Engineer: The target is a SpoVG family protein from Bacillota: MEITDIRMNLLDNAGGVKAIGSFSLDNSFAVRGMRVMEDKKGRNFVAFPSRERANGDYEDIAFPLSKEFYHQITDAFMKEFHRKQEEMASQEQDKFQDQGQKPTEDVPKPHRGRGR

The starting nanobody is: QVQLVESGGALVQPGGSLRLSCAASGFDYGPNSMRWYRQAPGKEREWVAGISHHDSIIKYEDSVKGRFTISRDDARNTVYLQMNSLKPEDTAVYYCAKRGVDREYGQRIYWGQGTQVTVSS

Structure prediction before any mutation:
Amino acid sequence: MEITDIRMNLLDNAGGVKAIGSFSLDNSFAVRGMRVMEDKKGRNFVAFPSRERANGDYEDIAFPLSKEFYHQITDAFMKEFHRKQEEMASQEQDKFQDQGQKPTEDVPKPHRGRGR
Amino acid sequence: QVQLVESGGALVQPGGSLRLSCAASGFDYGPNSMRWYRQAPGKEREWVAGISHHDSIIKYEDSVKGRFTISRDDARNTVYLQMNSLKPEDTAVYYCAKRGVDREYGQRIYWGQGTQVTVSS
């Protein structure tokens, strides 16, 4: 069973939740509701899809049944998380170098500069 | 193969403090939520506090909020319940509970044996 198609969106400083995402198994079964969380010591970890029960308890609704598969999923998710963070840092660096942008009026871009 | 062992229960006076511990073993992977429940004589077991490693979420039952604090030492696989401003109503057997992966059922809740807390003047 192969982990395929990891997708992830970084969240803007939402406290304990740093990212949300999904993965597929053999390009045939999707698991959504995956999260990358931050603990009290600032370390990141992967949380599986869960529901909140009435007494504030959380119960996983999709999860691996073996130690090996658990680590395969969580390691792959953390690798993608770090890759996305590096990608975002590069984009932020590019924004600070030059704020010039093409002069366009109707569809504003995130860059500023020579636009109208 | 999995085991939860509570300790720290004692007799204390009202307004006193206790720290309960729950040592977990045999949980190498999977869900890492830990919870405290309590059961007074003649009553149903009730949830007290929970900590979810996956969600970094800490929750308390309303009657203990501000008085009880749950915490975790991952290096020792131990969860704690610091109980302050204890009241006679807090008298109960306190149980630690943890979800774990079970080959046959997928996930199940594992329980400790309990530790007695008695608050009396």

Analyst: All the structures and binding outcomes we discuss are computed predictions, not measurements.

Engineer: Numbering sequentially along each chain, the first variant swaps the binder's tyrosine 29 to phenylalanine in CDR1. What happens?

Analyst: The starting design has no reliable pose, so Tyr29 has no assignable partners. The swap is predicted to impair binding. The placement stays uncertain, leaving no contacts to explain why.

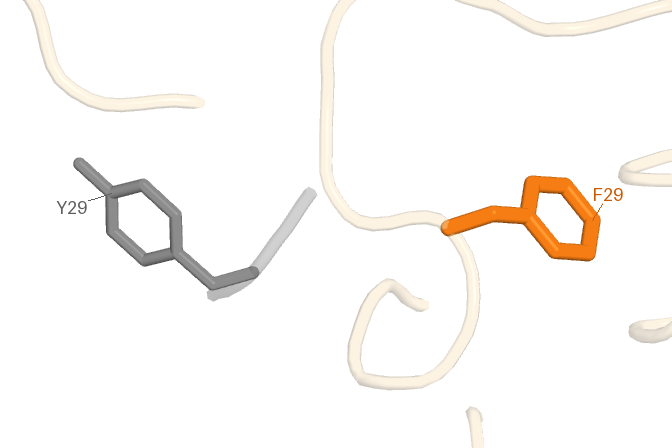
Tyrosine 29 (gray, overlaid on the new pose) to phenylalanine (orange), with no target residue (blue in close-ups) near enough to draw. The close-ups each come from a single predicted structure, whose polar contacts are dashed; the text counts only contacts that most of the models share.

Engineer: What about aspartate 28 to leucine and serine 33 to proline in CDR1, with serine 56 to glycine in CDR2?

Analyst: Together they are expected to reduce affinity. Neither design docks convincingly, so the cause is unclear, and the starting design stays.

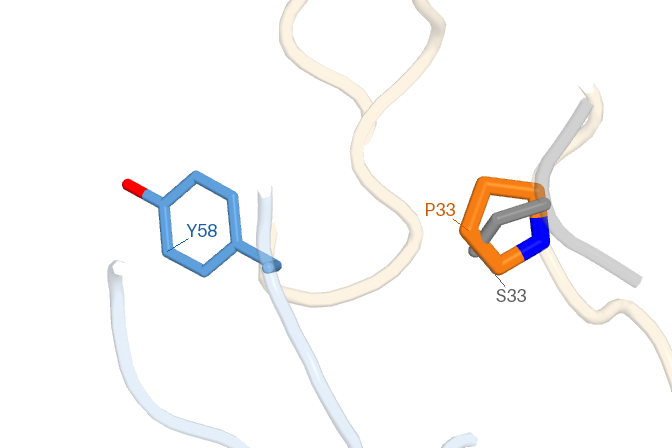
Serine 33 to proline, with target Tyr58.

Engineer: And histidine 54 to phenylalanine, another CDR2 position without defined partners?

Analyst: Predicted binding is about the same. Phe54 rests against target Asp39 and Phe45, but the swap is not kept.

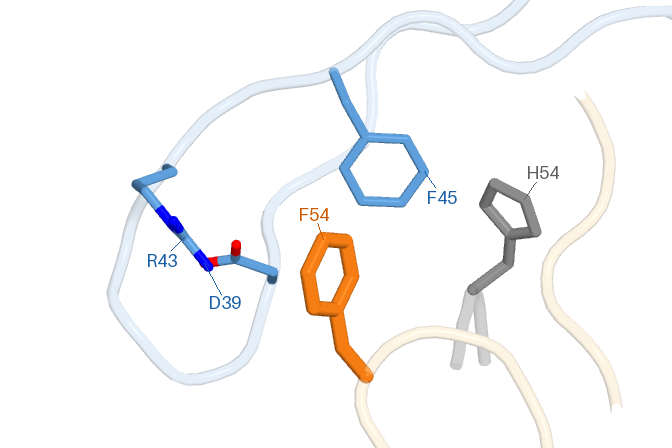
Histidine 54 to phenylalanine, the old binder overlaid on the new pose, with target Asp39, Arg43 and Phe45.

Engineer: Ser52 in that loop also lacks defined partners. How does serine 52 to tyrosine fare?

Analyst: It is predicted to improve binding and becomes the current lead. Tyr52 hydrogen bonds to target Asp57 and packs against both Asp57 and Tyr58. Its ring probably supplies reach and surface that serine lacks, while still offering a hydroxyl.

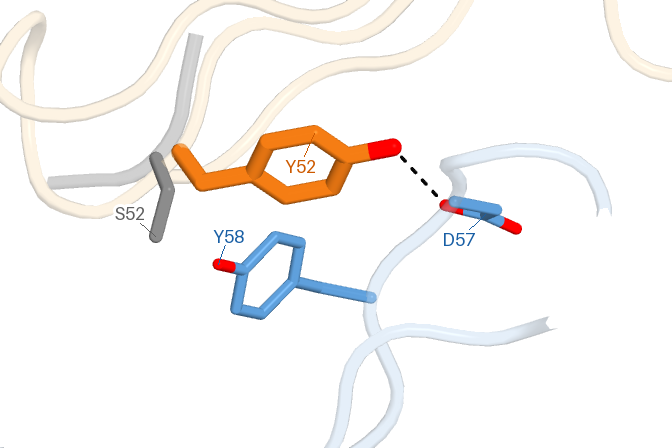
Serine 52 to tyrosine, with target Asp57 and Tyr58.

Engineer: Next door, His53 now lies against target Met37 and Phe45. What does histidine 53 to phenylalanine do?

Analyst: This swap is expected to enhance affinity, and it carries forward. Phe53 keeps both partners and adds target Ala47 and Tyr58. That largely hydrophobic patch likely suits a nonpolar ring better than a polar imidazole.

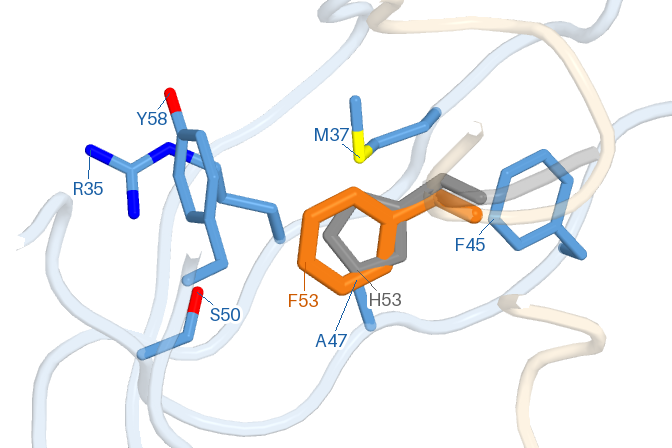
Histidine 53 to phenylalanine, with target Met37, Phe45, Ala47 and Tyr58.

Engineer: In the current lead, Tyr29 sits on target Ser66, Lys67 and Tyr70, at the start of a helix. What about tyrosine 29 to phenylalanine here?

Analyst: It is predicted to impair binding. Phe29 finds no stable partner, binder Asp28 loses its salt bridge to target Lys67, and binder Asp55 loses its hydrogen bond to the target's Lys40 backbone. Binder Arg99 gains a salt bridge to target Asp57, so the whole binder may shift.

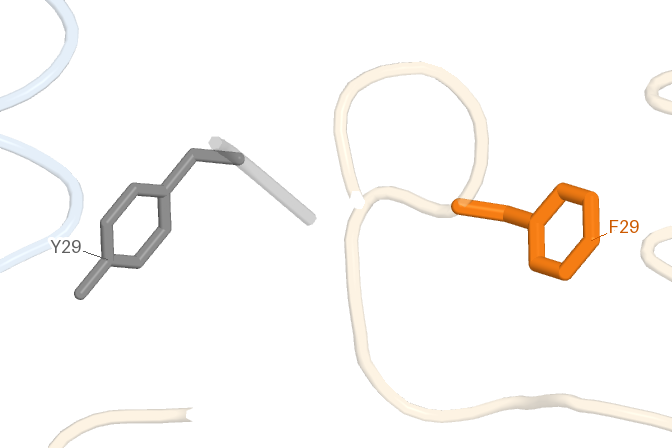
Tyrosine 29 to phenylalanine, the old binder overlaid on the new pose, with no target residue in drawing range.

Engineer: Ile57 in CDR2 leans on target Tyr58. Suppose we swap isoleucine 57 to threonine?

Analyst: That is expected to reduce affinity. Thr57 still meets Tyr58, but binder Phe53 loses target Ala47. The smaller, more polar residue may support the loop differently.

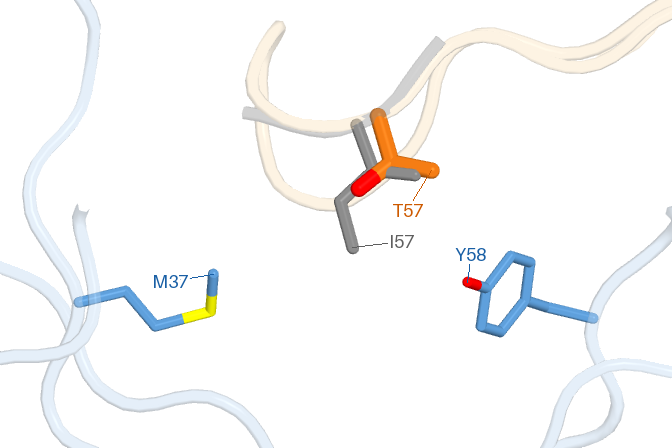
Isoleucine 57 to threonine, with target Met37 and Tyr58.

Engineer: Binder Ser56 hydrogen bonds to the backbone of target Glu38. What comes of serine 56 to valine?

Analyst: The variant is predicted to improve binding and takes over as the current lead. Val56 gives up that bond but nestles against target Met37, Asp39 and Phe45. Covering more of the hydrophobic patch plausibly outweighs a hydrogen bond that water could also supply.

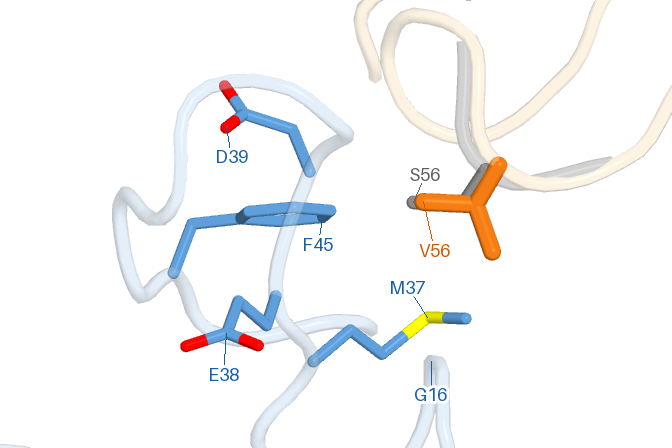
Serine 56 to valine, with target Met37, Glu38, Asp39 and Phe45.

Engineer: Asp55 in CDR2 lies against target Lys40, with hydrogen bonds involving the backbone. How about aspartate 55 to tryptophan?

Analyst: Expect it to reduce affinity. Trp55 only grazes Lys40, the hydrogen bonds disappear, and binder Val56 loses target Met37. A short polar residue seems to fit here better than a bulky ring.

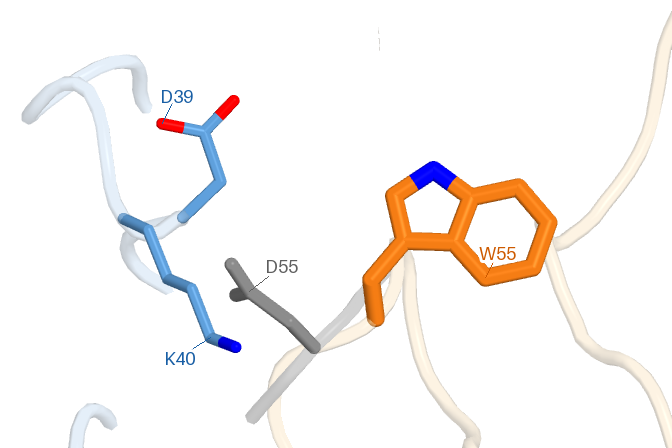
Aspartate 55 to tryptophan, with target Asp39 and Lys40.

Engineer: With Val56 in place, binder Ile57 still contacts target Tyr58. What does isoleucine 57 to threonine do now?

Analyst: Expected affinity is essentially unchanged, and Ile57 stays. As before, Thr57 keeps Tyr58 while binder Phe53 loses target Ala47. The same contact changes give a different outcome, so they cannot fully explain the earlier penalty.

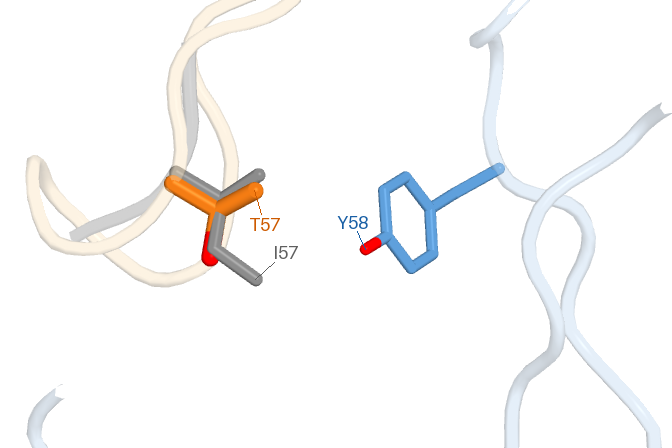
Isoleucine 57 to threonine, with target Tyr58.

Engineer: Binder Tyr52 engages target Asp57 and Tyr58. What if we swap tyrosine 52 to lysine, near that acidic residue?

Analyst: That is predicted to impair binding severely. Lys52 keeps Tyr58 and forms a salt bridge with target Asp60, but leaves Asp57. Despite some gains elsewhere, binder Arg35 loses its bond to the target's Tyr58 backbone, and binder Trp47 and Lys59 lose packing against target Asp57 and Gly56, respectively. The tyrosine probably helps seat this whole target segment in a way a flexible lysine cannot.

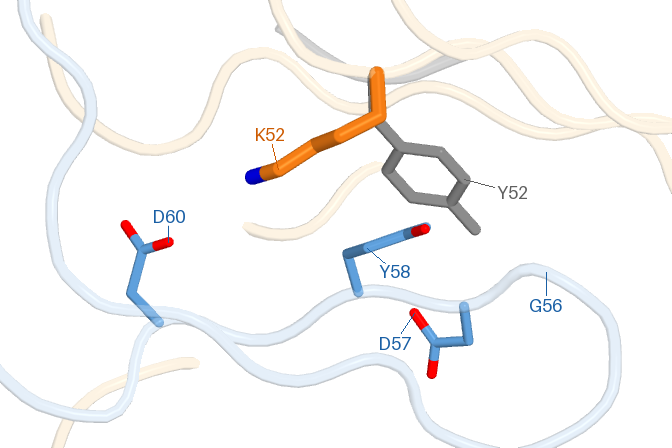
Tyrosine 52 to lysine, with target Gly56, Asp57, Tyr58 and Asp60.

Engineer: Besides that backbone bond, the binder's Arg35 in CDR1 has a salt bridge to target Asp57. How does arginine 35 to tryptophan compare?

Analyst: Predicted binding holds about level, so Arg35 remains. Trp35 lies against Asp57 and hydrogen bonds to it. New hydrogen bonds appear elsewhere, but framework Trp47 loses its packing along target Asn55, Gly56 and Asp57, and binder Asp74 nears the like-charged target Asp39. Gains and losses may cancel.

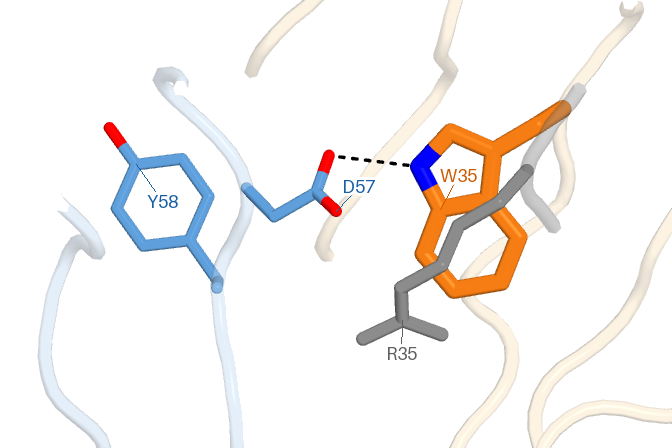
Binder arginine 35 to tryptophan, with target Asp57 and Tyr58.

Engineer: Consider aspartate 28 to lysine and glycine 30 to phenylalanine in CDR1, plus arginine 103 to serine in CDR3. The originals only brush the target: Asp28 at Lys67, Gly30 at Tyr70, and Arg103 at Leu65 and Ser66.

Analyst: The combination is expected to reduce affinity. Lys28 still skims Lys67, while Phe30 and Ser103 make no lasting contact. Binder Tyr29 slips off target Ser66 and Lys67, which may outweigh polar contacts gained elsewhere, but no single swap can be blamed.

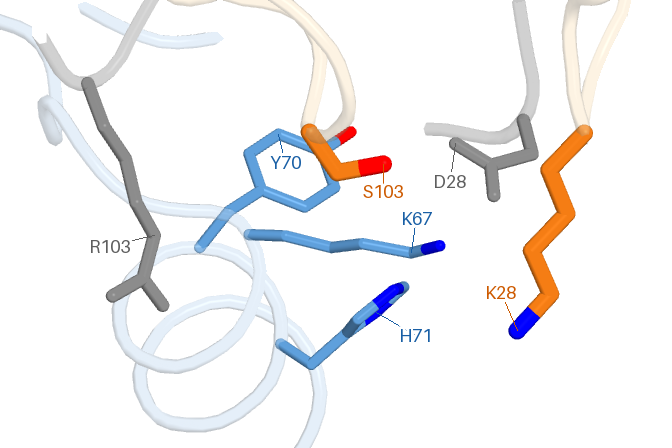
Arginine 103 to serine and aspartate 28 to lysine, the old binder overlaid on the new pose, with target Lys67, Tyr70 and His71.

Engineer: Binder Phe53 sits among target Met37, Phe45, Ala47 and Tyr58. What about phenylalanine 53 to arginine?

Analyst: The swap is predicted to impair binding. Arg53 hydrogen bonds to target Ser50 and the Phe48 backbone and keeps most of the packing, but it loses Tyr58 and approaches the target's own Arg35. Charge repulsion and the missing ring likely cost more than those bonds return.

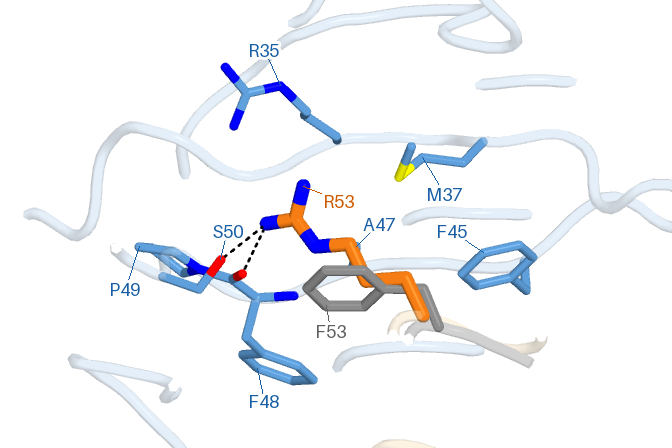
Phenylalanine 53 to arginine, with target Arg35, Met37, Phe45, Ala47, Phe48 and Ser50.

Engineer: Now take tyrosine 29 to phenylalanine with serine 33 to histidine and, in CDR3, glycine 100 to valine. Tyr29 contacts target Ser66, Lys67 and Tyr70, while the other two have no consistent partner.

Analyst: This trio is expected to enhance affinity, and all three enter the current lead. Phe29 keeps those partners and adds target Leu65, His33 hydrogen bonds to target Asp60, and Val100 remains unengaged. Binder Phe53 also reaches target Arg35, and binder His54 bonds to target Asp39. Since Phe29 alone fares worse in two earlier backgrounds, its effect seems to depend on context. His33 may steady the loop, but no variant isolates it.

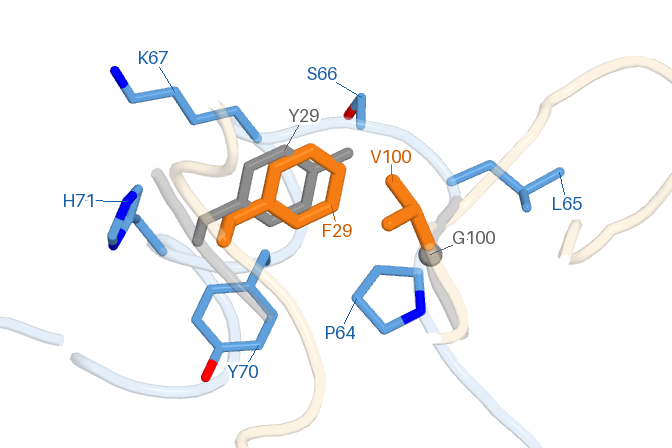
Tyrosine 29 to phenylalanine and glycine 100 to valine, with target Leu65, Ser66, Lys67 and Tyr70.

Engineer: What of phenylalanine 53 to alanine, with valine 101 to threonine and aspartate 102 to isoleucine in CDR3? Phe53 covers the hydrophobic patch, Val101 rests on target Leu65, and Asp102 just grazes that leucine.

Analyst: They are expected to reduce affinity sharply. Ala53 retains only target Phe45, and binder Phe29 loses target Ser66, Lys67 and Tyr70. Thr101 and Ile102 meet Leu65 much as before. Removing the ring is the likeliest cause, although the swaps cannot be separated.

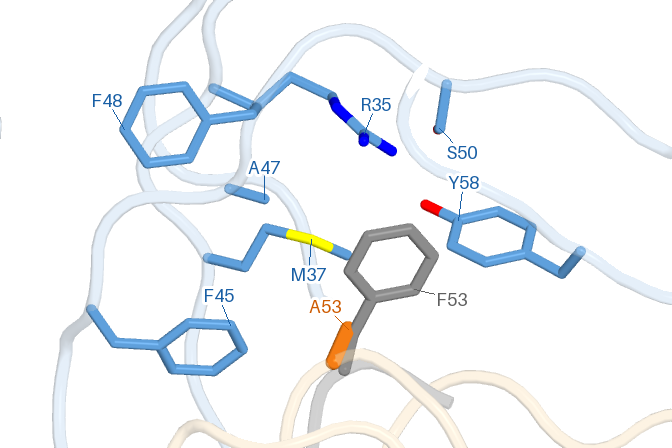
Phenylalanine 53 to alanine, with target Arg35, Met37, Phe45, Ala47 and Tyr58.

Engineer: And valine 56 to alanine, arginine 103 to leucine and arginine 108 to lysine? Val56 contacts target Met37, Asp39 and Phe45, Arg103 skims target Leu65 and Ser66, and Arg108 in CDR3 has no regular partner.

Analyst: This set is predicted to impair binding. Leu103 settles on Leu65 and Lys108 stays free, but Ala56 hardly reaches the patch, and binder Phe53 loses target Arg35. Thinner packing at position 56 is a plausible, unisolated cause.

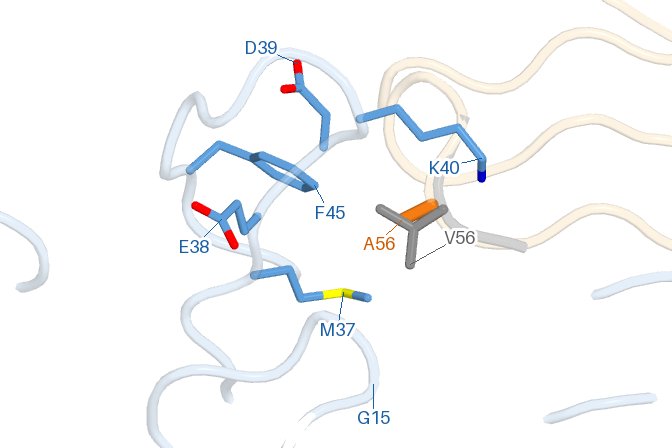
Valine 56 to alanine, with target Met37, Glu38, Asp39 and Phe45.

Engineer: Binder Gly30 lightly touches target Tyr70. What does glycine 30 to phenylalanine do by itself?

Analyst: It is expected to reduce affinity. Phe30 packs against target Phe48, Phe63, Pro64 and Tyr70, while binder Phe53 loses target Arg35. The contacts do not readily explain the result, though the loop may need glycine's backbone freedom.

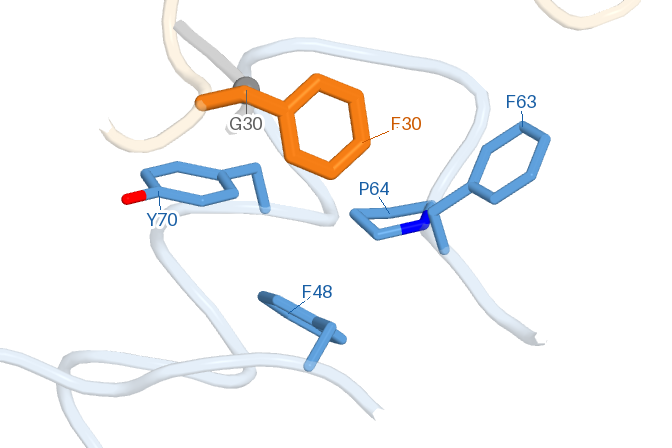
Glycine 30 to phenylalanine, with target Phe48, Phe63, Pro64 and Tyr70.

Engineer: Which design comes out best overall?

Analyst: The current lead, carrying Phe29, His33, Tyr52, Phe53, Val56 and Val100. Together these swaps are predicted to improve binding greatly over the start, with a confidently modelled interface.

Its sequence is: QVQLVESGGALVQPGGSLRLSCAASGFDFGPNHMRWYRQAPGKEREWVAGIYFHDVIIKYEDSVKGRFTISRDDARNTVYLQMNSLKPEDTAVYYCAKRVVDREYGQRIYWGQGTQVTVSS

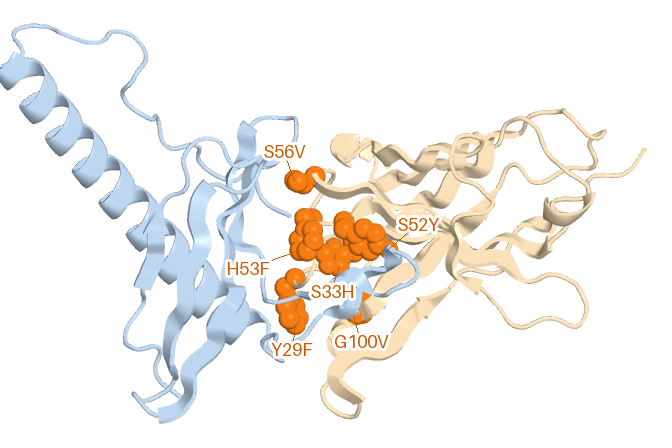
The whole complex, with the target pale blue, the binder pale orange and side chains that differ from the start as orange spheres.

Engineer: So what does this target want from a binder?

Analyst: The predictions favor an interface centered on CDR2. That means tyrosine at 52 against target Asp57 and Tyr58, a nonpolar ring at 53 on the patch around target Met37, Phe45 and Ala47, and a compact hydrophobic residue at 56 beside it. Short, polar Asp55 suits the target's Lys40 backbone.

Around that core, binder Phe29, accompanied by His33 and Val100, covers the start of the target helix, and Val101 meets target Leu65. Polar binder residues complete the surface: His33 and Gln107 bond to target Asp60, while Arg35, Lys59 and Asp74 pair with target Asp57, Glu52 and Arg43, respectively. Binder positions 35 and 54 each tolerate an aromatic replacement without benefit.

The predictions disfavor positive charge at 52 or 53, bulky rings at 30 or 55, and probably alanine at 53 or 56. Extra salt bridges or hydrogen bonds do not appear to repay the loss of the central packing.